A nanobody against an FF domain-containing protein

A phenylalanine sits among the helices of our target, an FF domain-containing protein from Clupeocephala, in a hydrophobic patch with charged residues around it. We will change a nanobody modelled on that surface and compare each new design with the running best. Both the structures and the effects of the substitutions come from computation, and none has been measured in an experiment.

The target sequence is: MKEEHKEKQSKLLQAKDQYRKLLEESKITSRSTFKEFCDKYGRDQRFKQVLKKNDQEHFFNQFINVLKKRDKENRMRLRKMR

The starting nanobody is: QVQLQESGGGLVQPGGSLRLSCTASESISNLVMVGWYRQISGKERELVARILIANNITDYSDSVKGRFTITRDNTKNTVYLQMNSLKRGDTAVYYCNAFYWELLDIKSIWGQGTQVTVSS

Predicted starting complex, target first:
């Protein structure tokens, strides 16, 4: 029971790490939607290992928000430097 | 929680070089995006250089393009800013900012800052 619980936690952490790497490698942009991501990568084992859909979407949204911040900063910087 | 430690600031003559270091307390694989910002006295903090860790896409402000280079060393959990051909207008406090994974979330953190002074 204790050993099985530890094994489950380790697999969950590995699955989350692999999903993060999938997000970073997938070359999505700040305009990508979760539906589009699921359509393209829904069969990828790294995506499927994250069994809770709310977690899948939450990871996706976290990464998109970083990309949106980067894009907004770049647009404002380029305007100032005309 | 990730911590950032900056180093490498100092006093340098115009035309000189410095290399700033930003060392993360956790593996660089947990970092999503790392940037160098600066605050020139009397002005707002501004982006200098930024790197998206997974694919090494970099962004530079126009004022530093060709003079500054952002790089990383995964084995040292460190992101560097190589500053060449320094000008008096580069005098500022330089800050490291990182976005990093903490379990399910991406969080942001700032370093304490390091002073760069370009003066004869």
């Amino acid at each position: 029971m204790k050993e099985e619980h530890k094994e489950k936690q380790s697999k969950l952490l590995q699955a989350k790490d692999q999903y993060r790497k999938l997000l970073e490698e997938s070359k999505i942009t700040s305009r990508s939607t979760f539906k589009e991501f699921c359509d393209k990568y829904g069969r990828d084992q790294r995506f499927k290992q994250v069994l809770k859909k709310n977690d899948q979407e939450h990871f996706f949204n976290q990464f998109i928000n970083v990309l949106k911040k980067r894009d907004k900063e770049n647009r404002m910087r380029l305007r100032k430097m005309r | 929680q990730v911590q950032l430690q900056e180093s490498g600031g100092g006093l340098v003559q115009p035309g000189g070089s410095l290399r700033l270091s930003c060392t993360a307390s956790e593996s660089i694989s947990n970092l999503v995006m790392v940037g160098w910002y600066r605050q020139i006295s009397g002005k707002e903090r501004e982006l200098v250089a930024r790197i998206l860790i997974a694919n090494n896409i970099t962004d530079y402000s126009d004022s530093v393009k060709g003079r500054f280079t952002i790089t990383r060393d995964n084995t040292k959990n460190t992101v560097y800013l190589q500053m060449n051909s320094l000008k008096r207008g580069d005098t500022a406090v330089y800050y490291c900012n990182a976005f990093y994974w903490e379990l399910l979330d991406i969080k942001s953190i700032w370093g304490q800052g390091t002073q760069v002074t370009v003066s004869s």

Numbering is sequential along each chain and follows no antibody scheme. At the start, the target's Phe63 touches the binder's Val32 in CDR1, and Trp101 and Ile106 in CDR3. CDR2 meets the target's Glu24, Leu67, Arg70 and Glu73, and framework residues extend the interface to the target's Met81.

We begin with M33N in CDR1, and the modelled interaction gets weaker. The binder's Met33 lies against the target's Val66 and Arg70. Asparagine is shorter and polar, so it probably cannot cover the valine and the hydrocarbon stem of the arginine. The variant has no reliable placement on the target, and whenever that happens we can reason only from the contacts it started with.

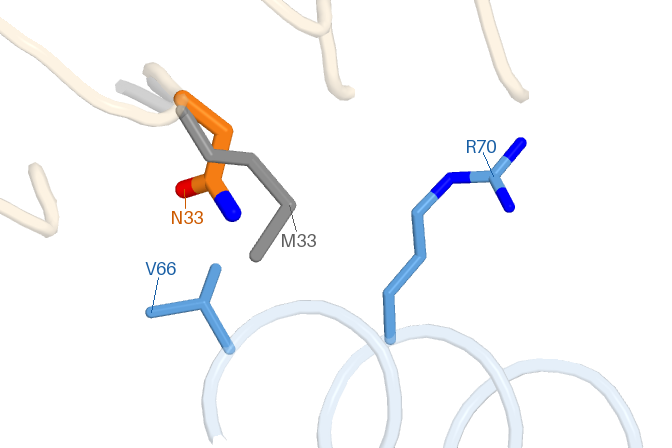
M33N is overlaid on the earlier pose near the target's Val66 and Arg70, with the old side chain gray, the new one orange and target residues blue. Here and below, any dashes link polar atoms that lie close in one sampled model; only those that persist from model to model count as bonds in the text.

A design combining F99E, D105K and I106L in CDR3 ranks lower. In the running best, Phe99 rests on the target's Val66 and Lys69, Asp105 hydrogen-bonds to its His58, and Ile106 fits against its Gln62, Phe63 and Val66. We have removed a ring, reversed a charge and moved a branch point together, and without a dependable structure we cannot separate their effects.

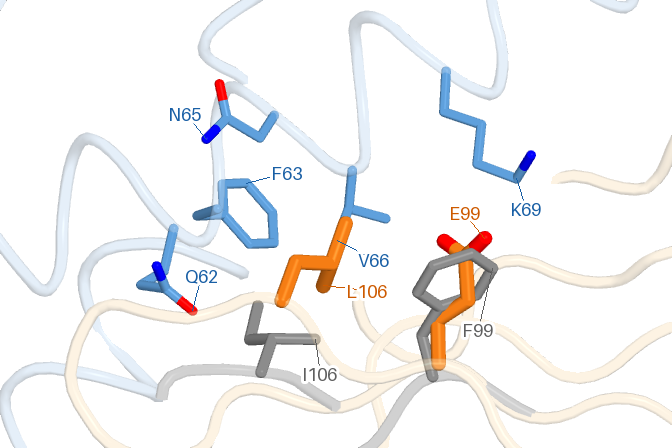
I106L and F99E are overlaid near the target's Gln62, Phe63, Val66 and Lys69.

With A54E, D105P and I106L, the nanobody is less likely to bind, by the model. Its Ala54, in CDR2, touches the target's Glu24, which might repel a glutamate. Proline cannot keep the side-chain hydrogen bond to the target's His58, and leucine changes the shape presented to its Phe63. Any of these could matter, and the new contacts are unresolved.

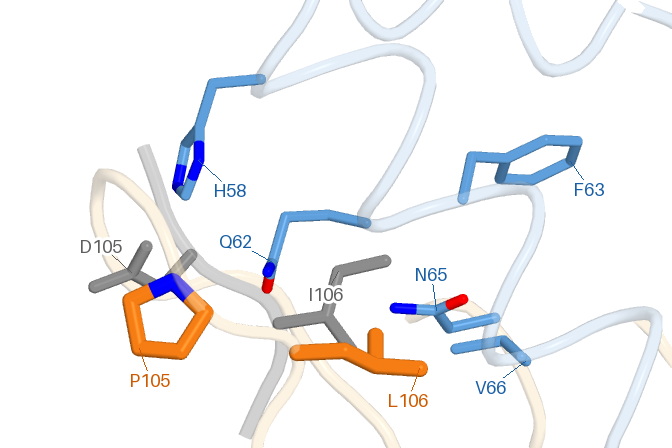
I106L and D105P are overlaid beside the target's His58, Gln62, Phe63 and Val66.

D105F on its own is expected to give a weaker binder. The aspartate hydrogen-bonds to the target's His58, which a phenyl ring cannot do in the same way. The variant's position is uncertain, but a small polar partner seems to suit that histidine better than hydrophobic bulk.

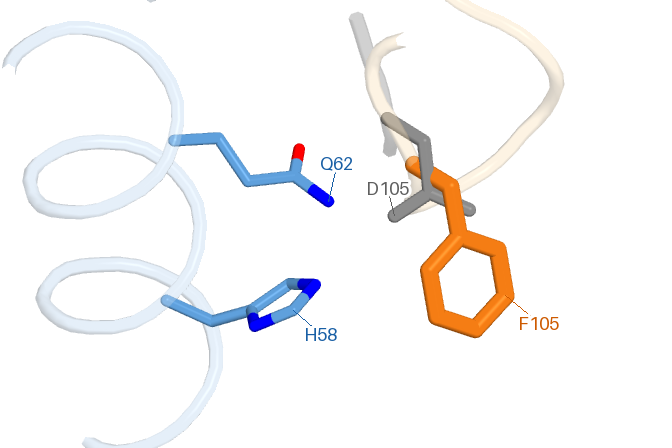
D105F is shown with the target's His58 and Gln62.

In CDR2, the substitution D59N ranks lower. Asp59 forms a salt bridge with the target's Arg70. Asparagine keeps roughly the same size and shape without the charge, and the model no longer settles on a binding mode. This suggests that the negative charge itself is useful here.

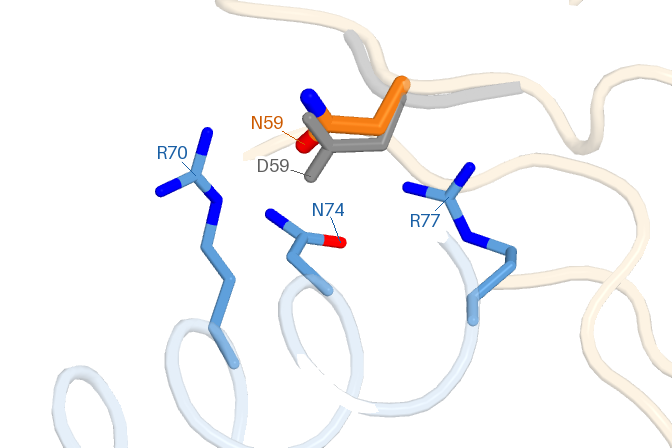
D59N is overlaid near the target's Arg70, Asn74 and Arg77.

Now take N30E in CDR1, which weakens the modelled interaction. Asn30 hydrogen-bonds to the target's Arg20, so you might expect a glutamate to add a salt bridge. No convincing complex emerges, however, and the contacts do not explain why. An opposite charge nearby is no guarantee of a gain.

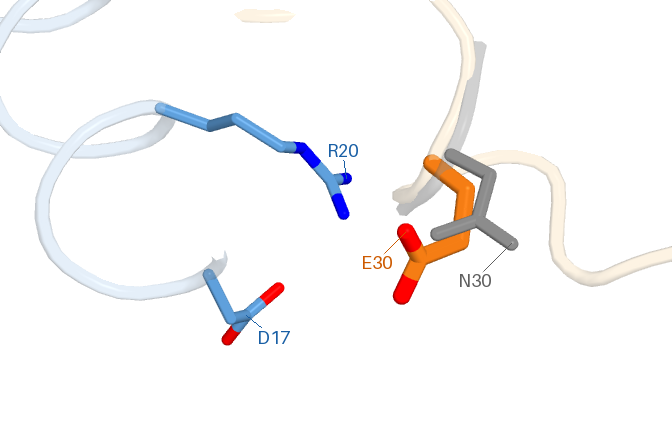
N30E is overlaid beside the target's Asp17 and Arg20.

Together, N30W, M33Y and I106H rank below the running best. Rings replace the binder's hydrogen-bonding partner for the target's Arg20, its flexible methionine against Val66 and Arg70, and its isoleucine against Phe63. Crowding is plausible, but we have no trustworthy geometry and cannot single out a substitution.

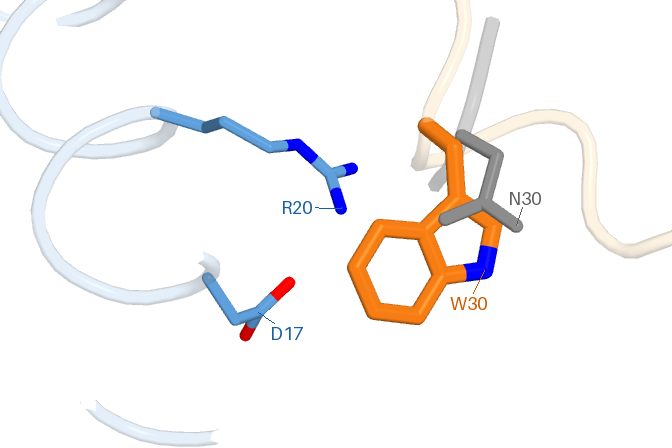
N30W is overlaid near the target's Asp17 and Arg20.

The design carrying N30D, A54R and L103F is expected to be a weaker binder. Beforehand, Asn30 bonds to the target's Arg20 and Ala54 touches its Glu24, while Leu103 in CDR3 only grazes its Leu13 and Phe59. Both new charges look complementary to their neighbours, yet the variant cannot be placed with confidence. The contacts leave this result unexplained.

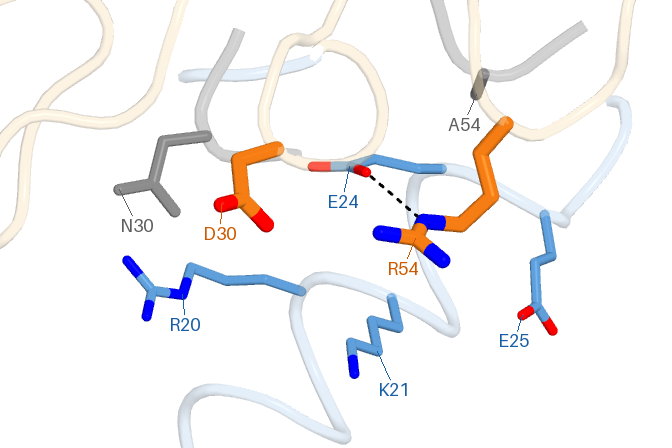
A54R and N30D are shown with the target's Arg20, Lys21, Glu24 and Glu25.

With D59W, the modelled interaction gets weaker. Tryptophan could in principle stack on the target's Arg70, but no firm arrangement appears to replace the salt bridge. Since asparagine also ranks lower here, the lost charge is the simplest reading of both designs.

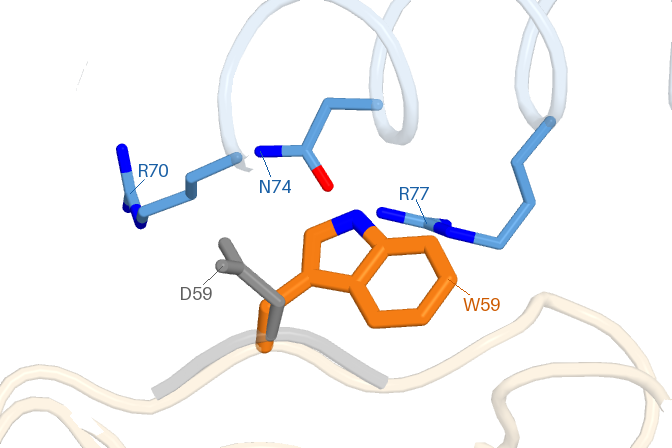
D59W is overlaid beside the target's Arg70, Asn74 and Arg77.

R50Y, also in CDR2, makes binding less likely, by the model. The binder's Arg50 lies close to the target's Arg70 and Arg77, which looks unfavorable. But it also leans on Arg70, forms a salt bridge with Glu73 and hydrogen-bonds to Asn74. Where tyrosine would sit is unclear, but those contacts apparently outweigh the repulsion.

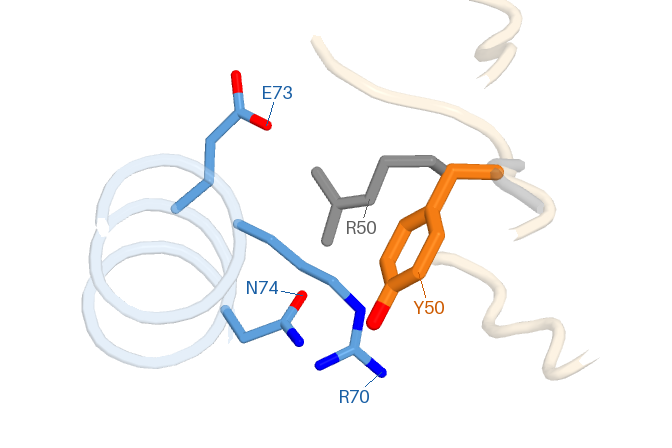
R50Y is overlaid near the target's Arg70, Glu73 and Asn74.

The CDR1 substitution V32I ranks lower. Val32 sits against the target's Phe63, and isoleucine adds just one carbon, yet the predicted complex becomes uncertain. There may be little spare room beside that ring.

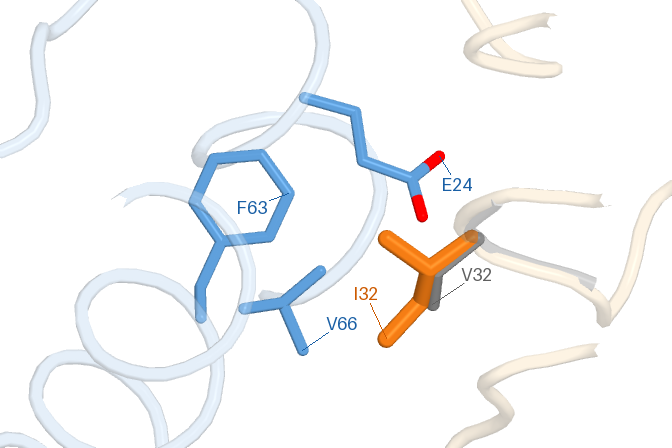
V32I is overlaid among the target's Glu24, Phe63 and Val66.

From I106T we expect a weaker binder. Ile106 bonds through its backbone to the target's Gln62 and nestles against Gln62, Phe63 and Val66. Threonine could keep the backbone bond, so the likelier cost is lost hydrophobic surface, though there is no reliable structure to check.

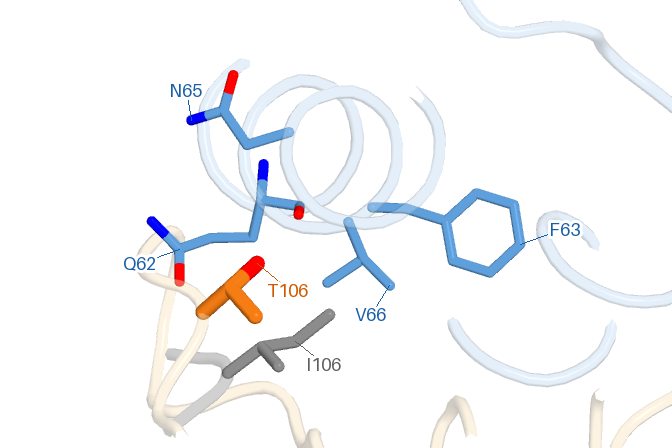
I106T is overlaid beside the target's Gln62, Phe63 and Val66.

Combining I57Y, W101Q and L104D weakens the modelled interaction. Ile57 in CDR2 only brushes the target's Arg70. Trp101, though, contacts the target's Arg20, Leu23, Phe59, Gln62 and Phe63 and hydrogen-bonds to Glu24, while Leu104 covers its Lys16 and Phe59. The variant finds no clear placement. Polar replacements probably sacrifice much of the CDR3 packing, but this design isolates none of them.

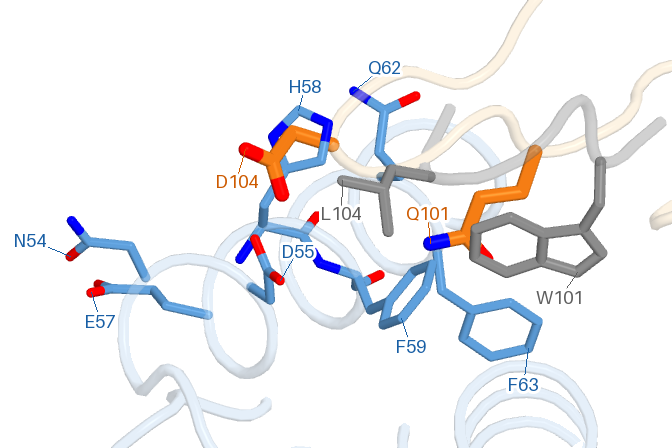
W101Q and L104D are overlaid near the target's His58, Phe59, Gln62 and Phe63.

The design with S29G, A54R and L103G ranks far higher. Where Ala54 touched only the target's Glu24, Arg54 lies along both Glu24 and Phe63 and hydrogen-bonds to the backbone of Ile28, in a target loop. The binder's Val32 also gains contact with the target's Val66. The glycines do little directly: position 29 in CDR1 loses a faint contact with the target's Arg20, and position 103 loses one with Leu13 while still grazing Phe59.

Arginine is the tempting explanation, but A54R also appeared in a lower-ranking design, and the glycines may help by letting the loops adjust. The credit belongs to the set, and all three substitutions go forward in the new running best.

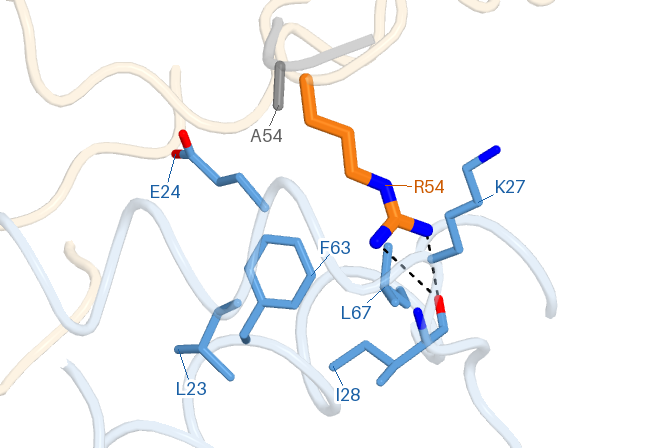
A54R is shown with the target's Glu24, Ile28 and Phe63.

On that background, W101E makes the modelled interaction much weaker. Trp101 spreads across the target's Arg20, Leu23, Phe59, Gln62 and Phe63, and with glutamate there is no well-defined complex. A smaller, charged side chain presumably cannot cover this largely hydrophobic surface, even with an arginine nearby.

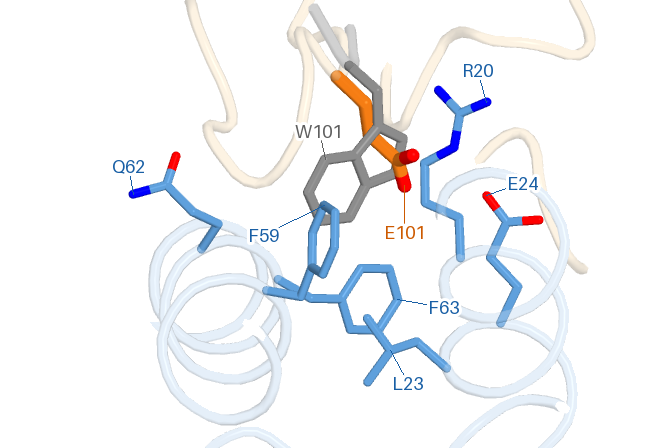
W101E is overlaid among the target's Arg20, Leu23, Phe59, Gln62 and Phe63.

With N55R in CDR2, the nanobody is expected to be a far stronger binder. Asn55 had no consistent contact with the target. Arg55 reaches the target's Phe63 and hydrogen-bonds to the backbone of its Glu24, Ser26 and Ile28. Backbone carbonyls at the end of a helix often lack partners, and a long side chain tipped with hydrogen-bond donors probably suits them well.

The neighbours adjust too. The binder's Arg54 gives up Ile28 and Phe63 and lies against the target's Lys21 despite their like charges, while Val32 exchanges the target's Val66 for Glu24. Only one residue changed, so we can credit N55R, which joins the running best.

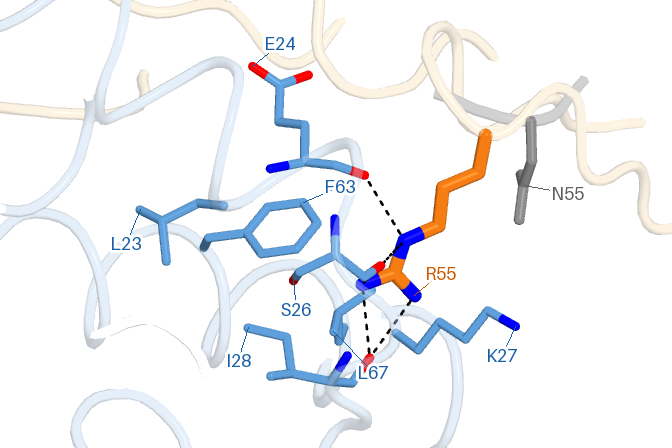
N55R is shown with the target's Glu24, Ser26, Ile28 and Phe63.

The substitution W101H ranks far lower. In the running best, Trp101 contacts the target's Arg20, Phe59 and Gln62 and hydrogen-bonds to Glu24. Histidine is aromatic and can donate a hydrogen bond, yet the variant has no secure position. Taken with the glutamate result, this suggests that the site needs the size and hydrophobic face of tryptophan.

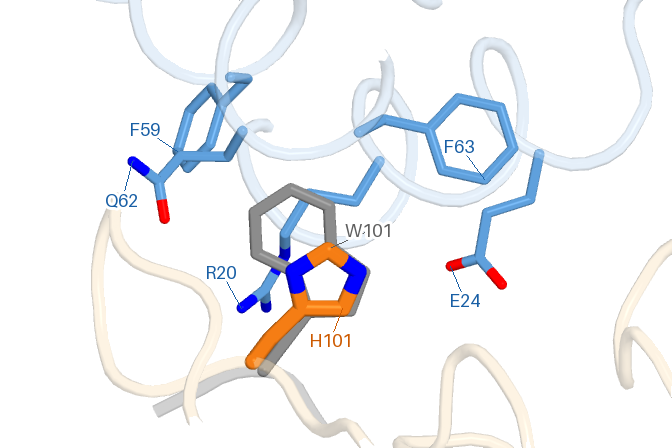
W101H is overlaid near the target's Arg20, Glu24, Phe59 and Gln62.

The best design overall carries S29G, A54R, N55R and L103G. It ranks far above the start, and its interface is predicted with confidence. In that model, the binder's Arg54 also forms a salt bridge with the target's Glu25, its framework Glu44 pairs with Lys80, and its Gly103 backbone hydrogen-bonds to Arg20.

Its sequence is: QVQLQESGGGLVQPGGSLRLSCTASESIGNLVMVGWYRQISGKERELVARILIRRNITDYSDSVKGRFTITRDNTKNTVYLQMNSLKRGDTAVYYCNAFYWEGLDIKSIWGQGTQVTVSS

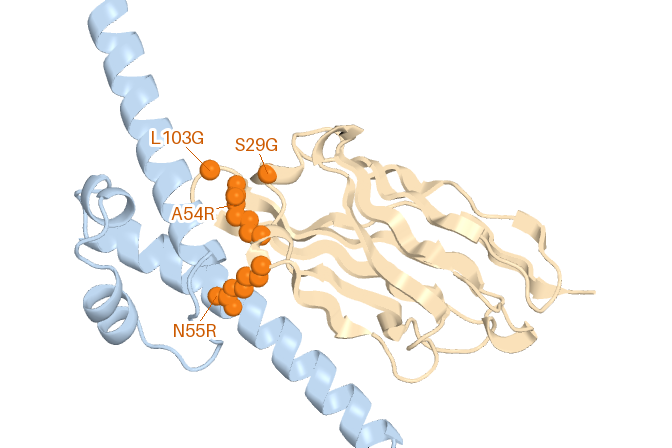
The final complex is shown with the target pale blue, the binder pale orange and the side chains that differ from the start as orange spheres.

So what does this target want from a binder? The predictions favor hydrophobic cover over its Phe59, Phe63, Val66 and Leu67, supplied by a tryptophan at binder position 101 together with Val32, Met33, Leu52, Phe99, Leu104 and Ile106. Around that patch they favor matched polar partners: Asp59 for the target's Arg70, Arg50 for its Glu73 and Asn74, and Asp105 for its His58. They strongly favor an arginine at binder position 55, reaching the target backbone from Glu24 to Ile28, and they support Arg54 with Gly29 and Gly103 as a group.

They argue against shrinking the binder's Trp101, putting small polar residues at 33 or 106, enlarging Val32, placing glutamate at 30, or giving up the charged side chains at 50, 59 and 105. The predicted gains come from keeping the established contacts and changing loop positions that had little hold on the target.